Q: The target is a histidine phosphatase family protein from Alphaproteobacteria: MSAPIYVLRHGETVWNTQHRQQGHRNSPLTARGQEQARRMGMALGACLGEEGADLVSSTQGRAVQTAGIVIGQLGERCLTWTRDARLREIGIGDWEGHTREELLAAGQQAGASRDESDWFLDAPGAEPLEAFAGRIRSFLDGVRLERPLVVVCHGQTSMVLRGIYLGMTPEESLRLDQPQDAFYRLADGKATHIPAQVIEPAF

The starting binder is a nanobody, numbered sequentially: EVQLVESGGGLVQTGGSLRLSCTASGSLSIFGFLGWYRQVPGTQYELVAGITKGGLTNYEDSVKGRFTISRDNAKNTLYLQMNSLKPEDTGMYYCAGVTKESALGSWGQGTQVTVSS

Backbone model:
């Protein structure tokens, strides 16, 4: 039985609150995003118990910022920490930094023949979906599952990584969810949703 | 409650060296993770180097082999040794830490590093 893979999306960023596409660009975590990362780290620590884990993050700033906060919760249980460019978010070329509404108002065909799950694939200069999936598959092919692996990445990256693990096509994968207050445990051919919220007491 | 104060920045020519210090008002042992971040004007903070309580280090690819993070628990000081400096290393450098009770938090004053050609 191989060790689990934990798949975390970075916490909320400034551009998430503005509904702006980030792609290969970056914006910092909000205060809420930092707390989301801390809560995910706490929940991950509970999953690990006393086990050590390897951690790999995307090279992009929002994922690295999230990883640092998660590591702060894990402490000595984080045995290794690397960055891997194959885990970067899908590139969306000329549409990076924009909202869908701005692109539509400017006369772009932002999703005219697509839905909310894949509208960005039409962006001039976008990374082709098969190339994106290919680099994530390459990452997974190199993983050894002798101990838990923590992956800190992005929305589309999380969806496609989980989809590959489950035997889905890249297109099917883009319809999965991308939570920031929960993460997924991949084990035994299954993806298990693990909530990271702590209900705060009223005053 | 433990404050972190950066120092050691300055103006240096390409190829030169600087050593940054991050002095804590209390024990470094409360931090599960400590990092050096930099901000170039108009951009987000970027983790340049990090170190865990257990001594595991991580570096941004562009600084590997040139920068070394270390900690001296007796002096409650985190260091960043920066060698073979390049103009693209120019920026404001900050240290920050994570405890079990808190995320990164607010950035302090930082220390300016300027690398001239």
């Amino acid at each position: 039985m191989s060790a689990p893979i934990y798949v975390l999306r970075h916490g909320e960023t400034v551009w998430n609150t503005q509904h702006r596409q980030q792609g290969h660009r970056n914006s910092p975590l909000t205060a809420r995003g930092q707390e989301q990362a801390r809560r995910m780290g706490m929940a991950l620590g509970a999953c690990l118990g006393e086990e050590g884990a390897d951690l790999v993050s995307s090279t992009q700033g929002r994922a690295v910022q999230t990883a640092g906060i998660v590591i702060g919760q894990l402490g000595e249980r984080c045995l290794t920490w690397t960055r891997d460019a194959r885990l970067r978010e899908i590139g969306i070329g000329d549409w990076e930094g924009h909202t869908r509404e701005e692109l539509l108002a400017a006369g772009q065909q932002a999703g005219a023949s697509r839905d909310e799950s894949d509208w960005f694939l039409d962006a001039p200069g976008a990374e082709p979906l098969e190339a994106f999936a290919g680099r994530i598959r390459s990452f997974l092919d190199g993983v050894r599952l002798e101990r838990p692996l923590v992956v800190v990445c992005h929305g589309q990256t999380s969806m496609v990584l989980r989809g590959i693990y489950l035997g889905m096509t890249p297109e099917e994968s883009l319809r999965l969810d991308q939570p920031q207050d929960a993460f997924y445990r991949l084990a035994d051919g299954k993806a298990t949703h693990i909530p990271a919220q702590v209900i705060e007491p009223a005053f | 409650e433990v404050q972190l104060v950066e120092s050691g920045g300055g103006l240096v020519q390409t190829g030169g060296s600087l050593r940054l210090s991050c002095t804590a008002s209390g024990s470094l042992s409360i931090f599960g993770f400590l990092g050096w971040y930099r901000q170039v004007p108009g951009t987000q903070y970027e983790l340049v180097a990090g170190i865990t309580k257990g001594g595991l280090t991580n570096y941004e690819d562009s600084v590997k082999g040139r920068f070394t993070i270390s900690r001296d628990n007796a002096k409650n000081t985190l260091y960043l040794q920066m060698n073979s400096l390049k103009p693209e290393d120019t920026g404001m450098y900050y240290c920050a830490g994570v405890t079990k009770e808190s995320a990164l938090g607010s950035w302090g004053q930082g220390t300016q590093v300027t690398v001239s050609s």

A: All structures and binding effects discussed here are predictions, not measurements.

Q: The first step changes the binder's G to S at position 54, K to R at 100 and A to P at 103. G54 grazes target E76, K100's backbone hydrogen-bonds to target R38 and Q73, and A103 rests against target Q34 and I69. Keep it or drop it?

A: Drop it; predicted binding suffers. R100 loses the R38 bond and sits near target R77, another positive charge, while P103 trades Q34 and I69 for R38. Either change may contribute.

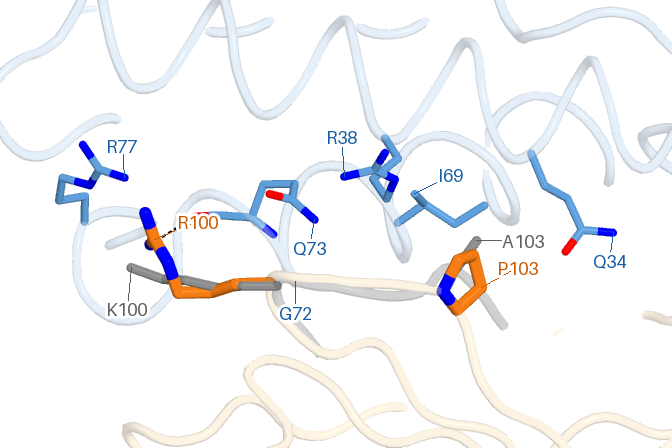
K to R at 100 and A to P at 103 (old gray, new orange), with target Q34, R38, Q73 and R77 (blue). Dashes in these pictures mark polar contacts in a single prediction; some don't hold up in repeat predictions, and the text doesn't count them.

Q: Next come G to Y at position 32, S to N at 102 and L to Y at 104. G32 and S102 skim the target; L104 lies against its Q65 and I69. Is predicted binding lower or higher?

A: Far lower, with no reliable pose. The bulky tyrosines may crowd the target's helices.

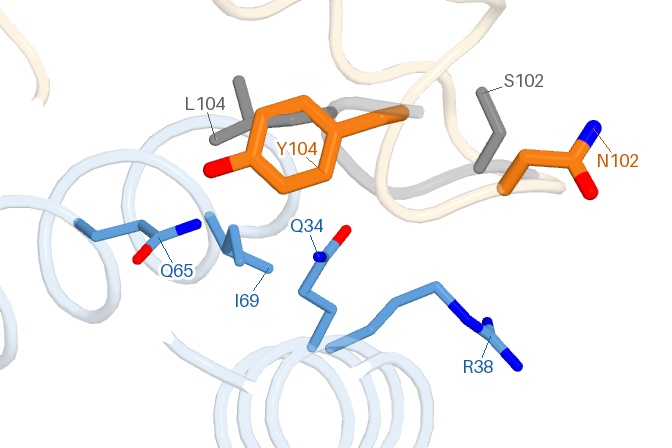
L to Y at 104 and S to N at 102, with target R38, Q65 and I69.

Q: Take T to P at position 57, N to L at 58 and K to N at 100. T57 brushes target W81, N58 hydrogen-bonds to target W81 and R83, and K100 to target R38 and Q73. Describe the change in predicted affinity.

A: It falls sharply, and placement becomes uncertain. Leucine's side chain cannot hydrogen-bond, one plausible cause.

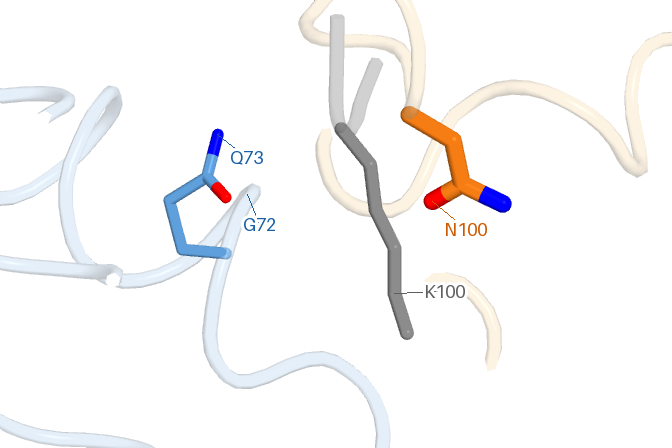
K to N at 100, overlaid on the incumbent's pose, with target G72 and Q73.

Q: What do T to I at position 99, S to N at 102 and G to D at 105 do to the complex's strength? T99's backbone bonds to target Q73, S102 grazes target R38, and G105 has no steady partner.

A: They weaken it greatly in the prediction, leaving no convincing pose. The contacts don't explain why.

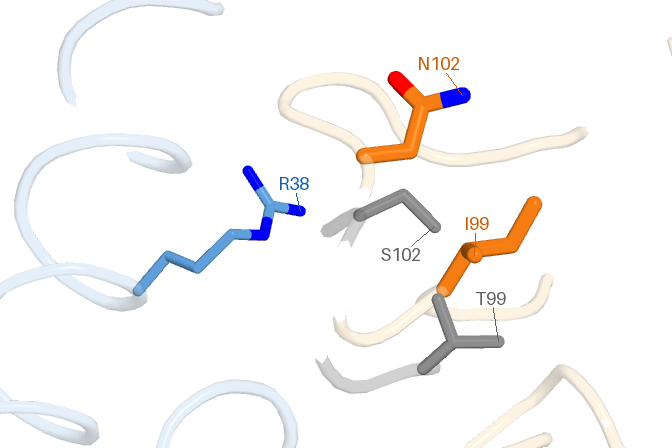
T to I at 99 and S to N at 102, with target R38.

Q: Would you keep L to H at position 56, N to D at 58, Y to W at 59 and S to T at 102? L56 covers target C78 through W81, N58 bonds to target W81 and R83, and the others hardly touch.

A: Drop it; predicted binding suffers badly, without a settled pose. Polarity at 56 and charge at 58 may disrupt the fit along the target's strand.

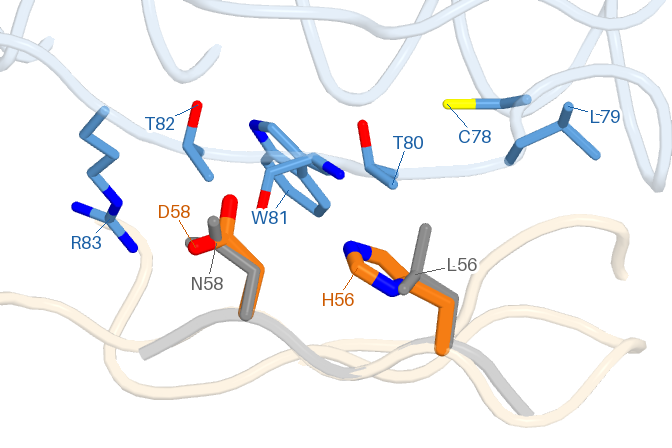
L to H at 56 and N to D at 58, overlaid on the incumbent's pose, with target C78 through R83.

Q: Consider G to S at position 54, A to P at 103, L to Q at 104 and G to F at 105. The glycines contribute little contact, while A103 and L104 together cover target Q34, Q65 and I69. Is predicted binding lower or higher?

A: Higher, making this the incumbent. F105 takes over target Q65 and I69, and its backbone bonds to target Q34. P103 and Q104 spread across target A31, Q34, E35 and R38. Broader helix coverage probably outweighs the lost backbone bonds to target R38 and Q73.

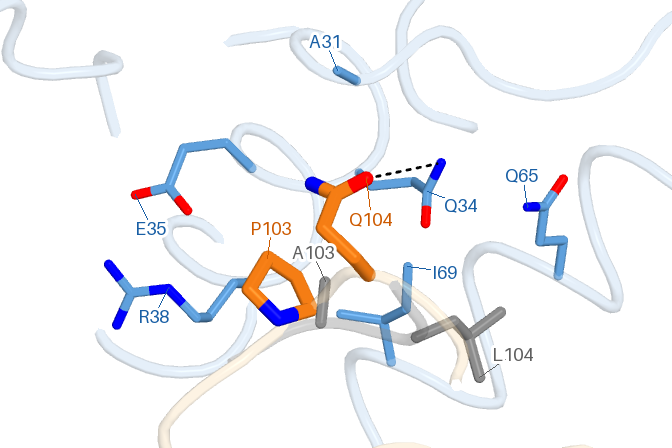
A to P at 103 and L to Q at 104, with target A31, Q34, E35 and R38.

Q: How does predicted affinity respond to V to T at position 98, K to G at 100 and Q to D at 104? V98 touches target I69, K100 holds target Q73, and Q104 meets target A31 and Q34.

A: It falls steeply, and no dependable pose emerges. Lost packing and a floppier CDR3 loop could be responsible.

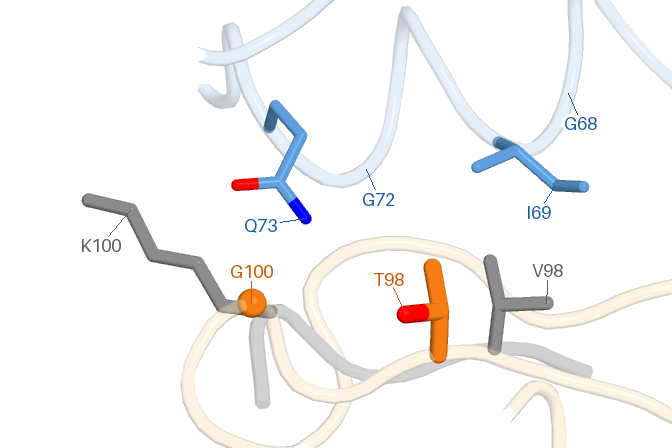
K to G at 100 and V to T at 98, with target I69 and Q73.

Q: What do L to F at position 56, K to N at 100 and F to Q at 105 do to the complex? L56 lies along target C78 through T80, K100 against target Q73, and F105 over target Q65 and I69.

A: They greatly weaken the modelled complex, and the binder shifts. F56 meets target T80 and W81, N100 bonds to target R38, and Q105 to target Q34. Binder F33 and L47 both lose W81, so poorer hydrophobic packing is a likely cost.

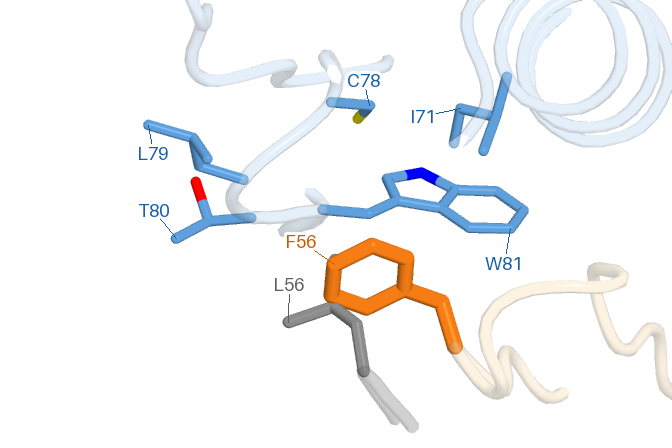
L to F at 56, with target I71 and C78 through W81.

Q: Now come F to K at position 33, S to T at 54, L to T at 56 and F to Y at 105. F33 touches target G68 and W81, S54 skims target E76, L56 covers target C78 through T80, and F105 target Q65 and I69. Keep or drop?

A: Drop it; expected binding suffers heavily, with no trustworthy placement. Making three hydrophobic contact residues more polar probably suits this surface poorly.

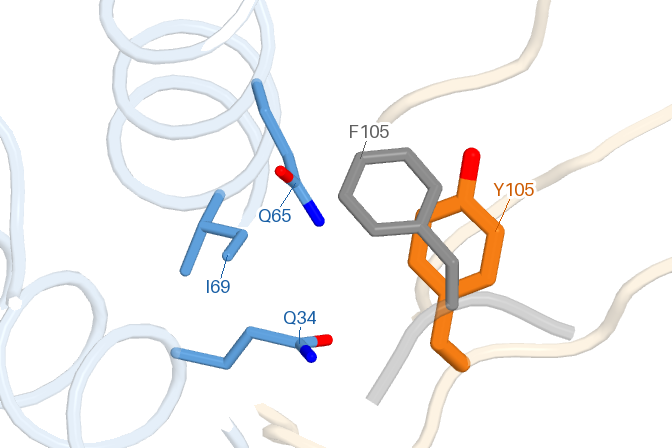
F to Y at 105, overlaid on the incumbent's pose, with target Q34, Q65 and I69.

Q: Is predicted binding lower or higher after G to S at position 32, T to P at 52 and K to R at 100? G32 brushes target I71 and G72, T52 leans on I71, and K100 holds target Q73.

A: Lower, although S32 and R100 add hydrogen bonds to the target backbone at G72 and Q73. P52 still touches I71 but might strain CDR2; the contacts alone don't settle it.

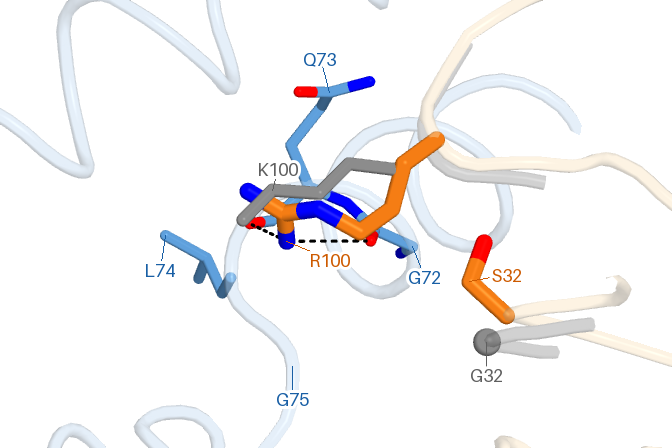
K to R at 100 and G to S at 32, with target G72 and Q73.

Q: Describe the change in predicted affinity from T to N at position 52, where threonine rests against target I71.

A: It rises greatly, giving a new incumbent. N52 keeps I71 and hydrogen-bonds to target G75's backbone, while binder S54 settles against target E76. This change stands alone and earns the credit; the longer amide probably reaches backbone that threonine cannot.

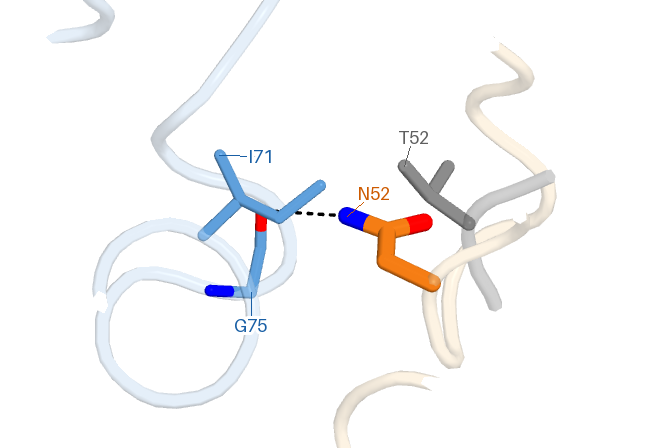
T to N at 52, with target I71 and G75.

Q: What do G to A at position 32, K to R at 100 and S to N at 102 do to the complex? G32 skims target G72, K100 holds target Q73, and S102 grazes target R38.

A: They strengthen it in the prediction, and this becomes the incumbent. A32 nestles against G72, R100 adds a bond to Q73's backbone, and N102 makes no lasting contact. Binder P103 gains target I69, and binder Q104 bonds to target Q34. Together these apparently outweigh arginine's closeness to target R77.

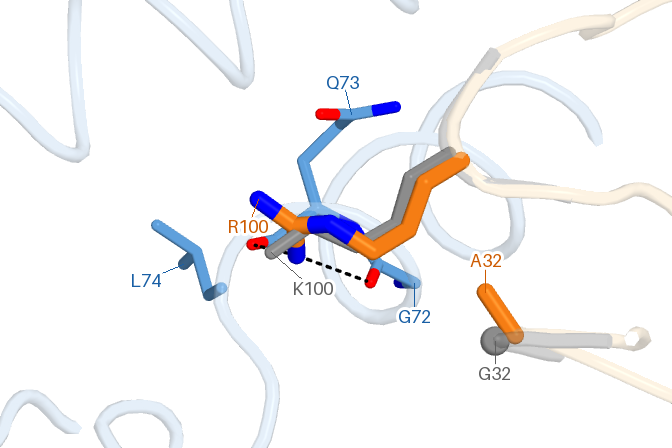
K to R at 100 and G to A at 32, with target G72 and Q73.

Q: Would you keep A to Q at position 32, N to I at 52 and V to M at 98? A32 touches target G72, N52 target I71 and G75, and V98 target I69.

A: Drop it; predicted binding suffers severely, and the pose is unresolved. Isoleucine lacks the amide for bonding to G75, and the longer residues may crowd the helix.

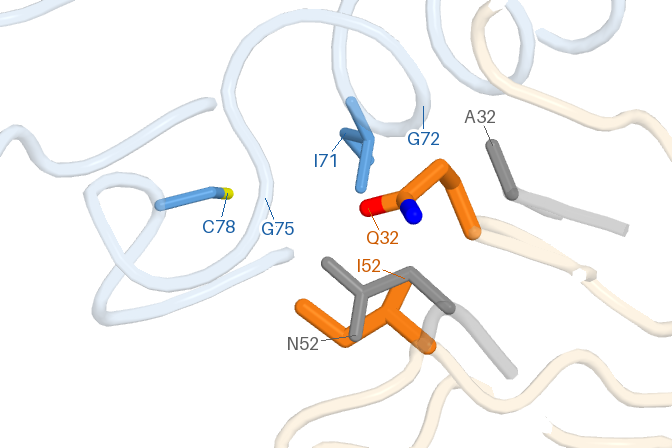
N to I at 52 and A to Q at 32, with target I71, G72 and G75.

Q: Take S to R at position 54, L to N at 56, N to Y at 58 and P to H at 103. The first three line the target between E76 and R83; P103 touches its Q34, E35, R38 and I69. Is computed binding lower or higher?

A: Much lower, with no credible pose. Disturbing CDR2 and CDR3 together may loosen both footholds.

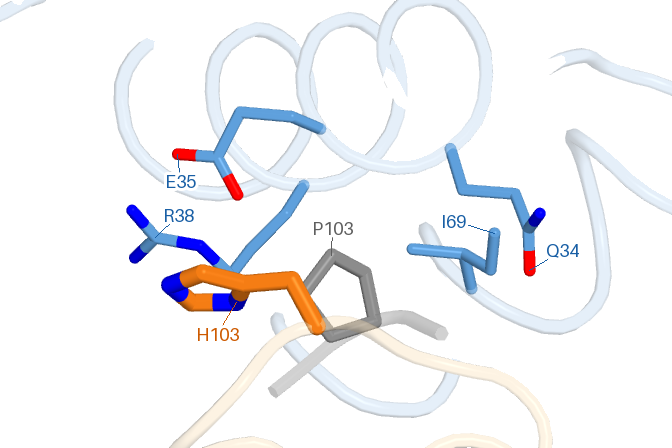
P to H at 103, overlaid on the incumbent's pose, with target Q34, E35, R38 and I69.

Q: How does predicted affinity move with N to V at position 58, Y to E at 59, R to F at 100 and P to L at 103? N58 bonds to target W81 and R83, Y59 brushes R83, R100 bonds to target Q73, and P103 bridges target helices.

A: It falls sharply, with no clear placement. Losing side-chain hydrogen bonds at 58 and 100 is a plausible cause.

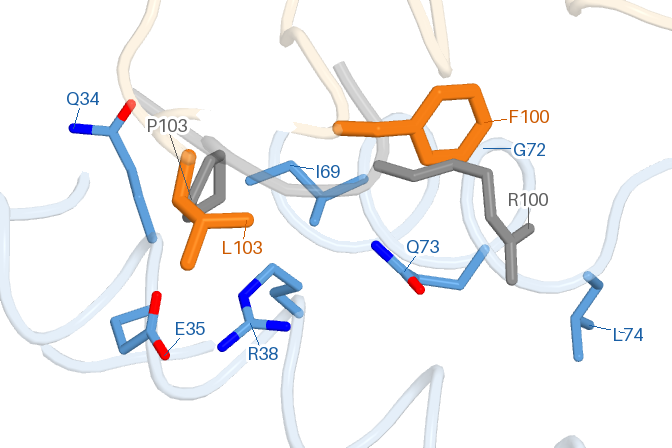
P to L at 103 and R to F at 100, overlaid on the incumbent's pose, with target Q34, R38, I69 and Q73.

Q: Which design comes out best?

A: The incumbent from step twelve, predicted to bind far better than the start: EVQLVESGGGLVQTGGSLRLSCTASGSLSIFAFLGWYRQVPGTQYELVAGINKSGLTNYEDSVKGRFTISRDNAKNTLYLQMNSLKPEDTGMYYCAGVTRENPQFSWGQGTQVTVSS

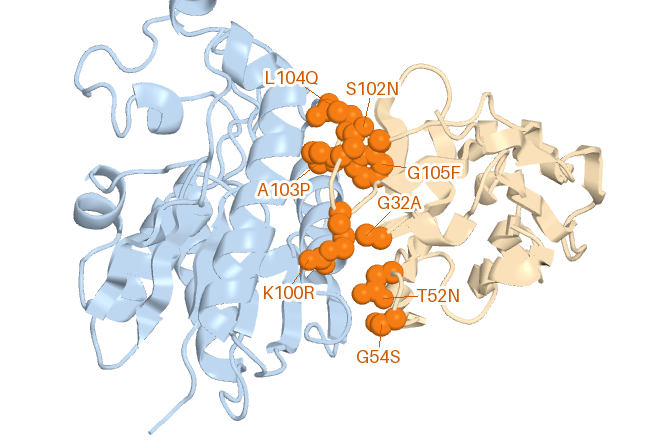
The final complex, target pale blue and binder pale orange, with changed side chains as orange spheres.

Q: What does this target want from a binder?

A: The predictions favor hydrophobic binder residues F33, L47 and L56 around the target's W81 strand, with V98, P103 and F105 against the helical surface around its I69. They also favor polar side chains that reach the target's backbone: binder N52 to G75, N58 to W81, R100 to Q73 and Q104 to A31. A small residue at binder position 32 suits target G72.

Only N52's benefit is isolated. More tentatively, the predictions disfavor bulk at 32, polar replacements at 33, 56 or 105, and giving up the asparagine at 52 or 58.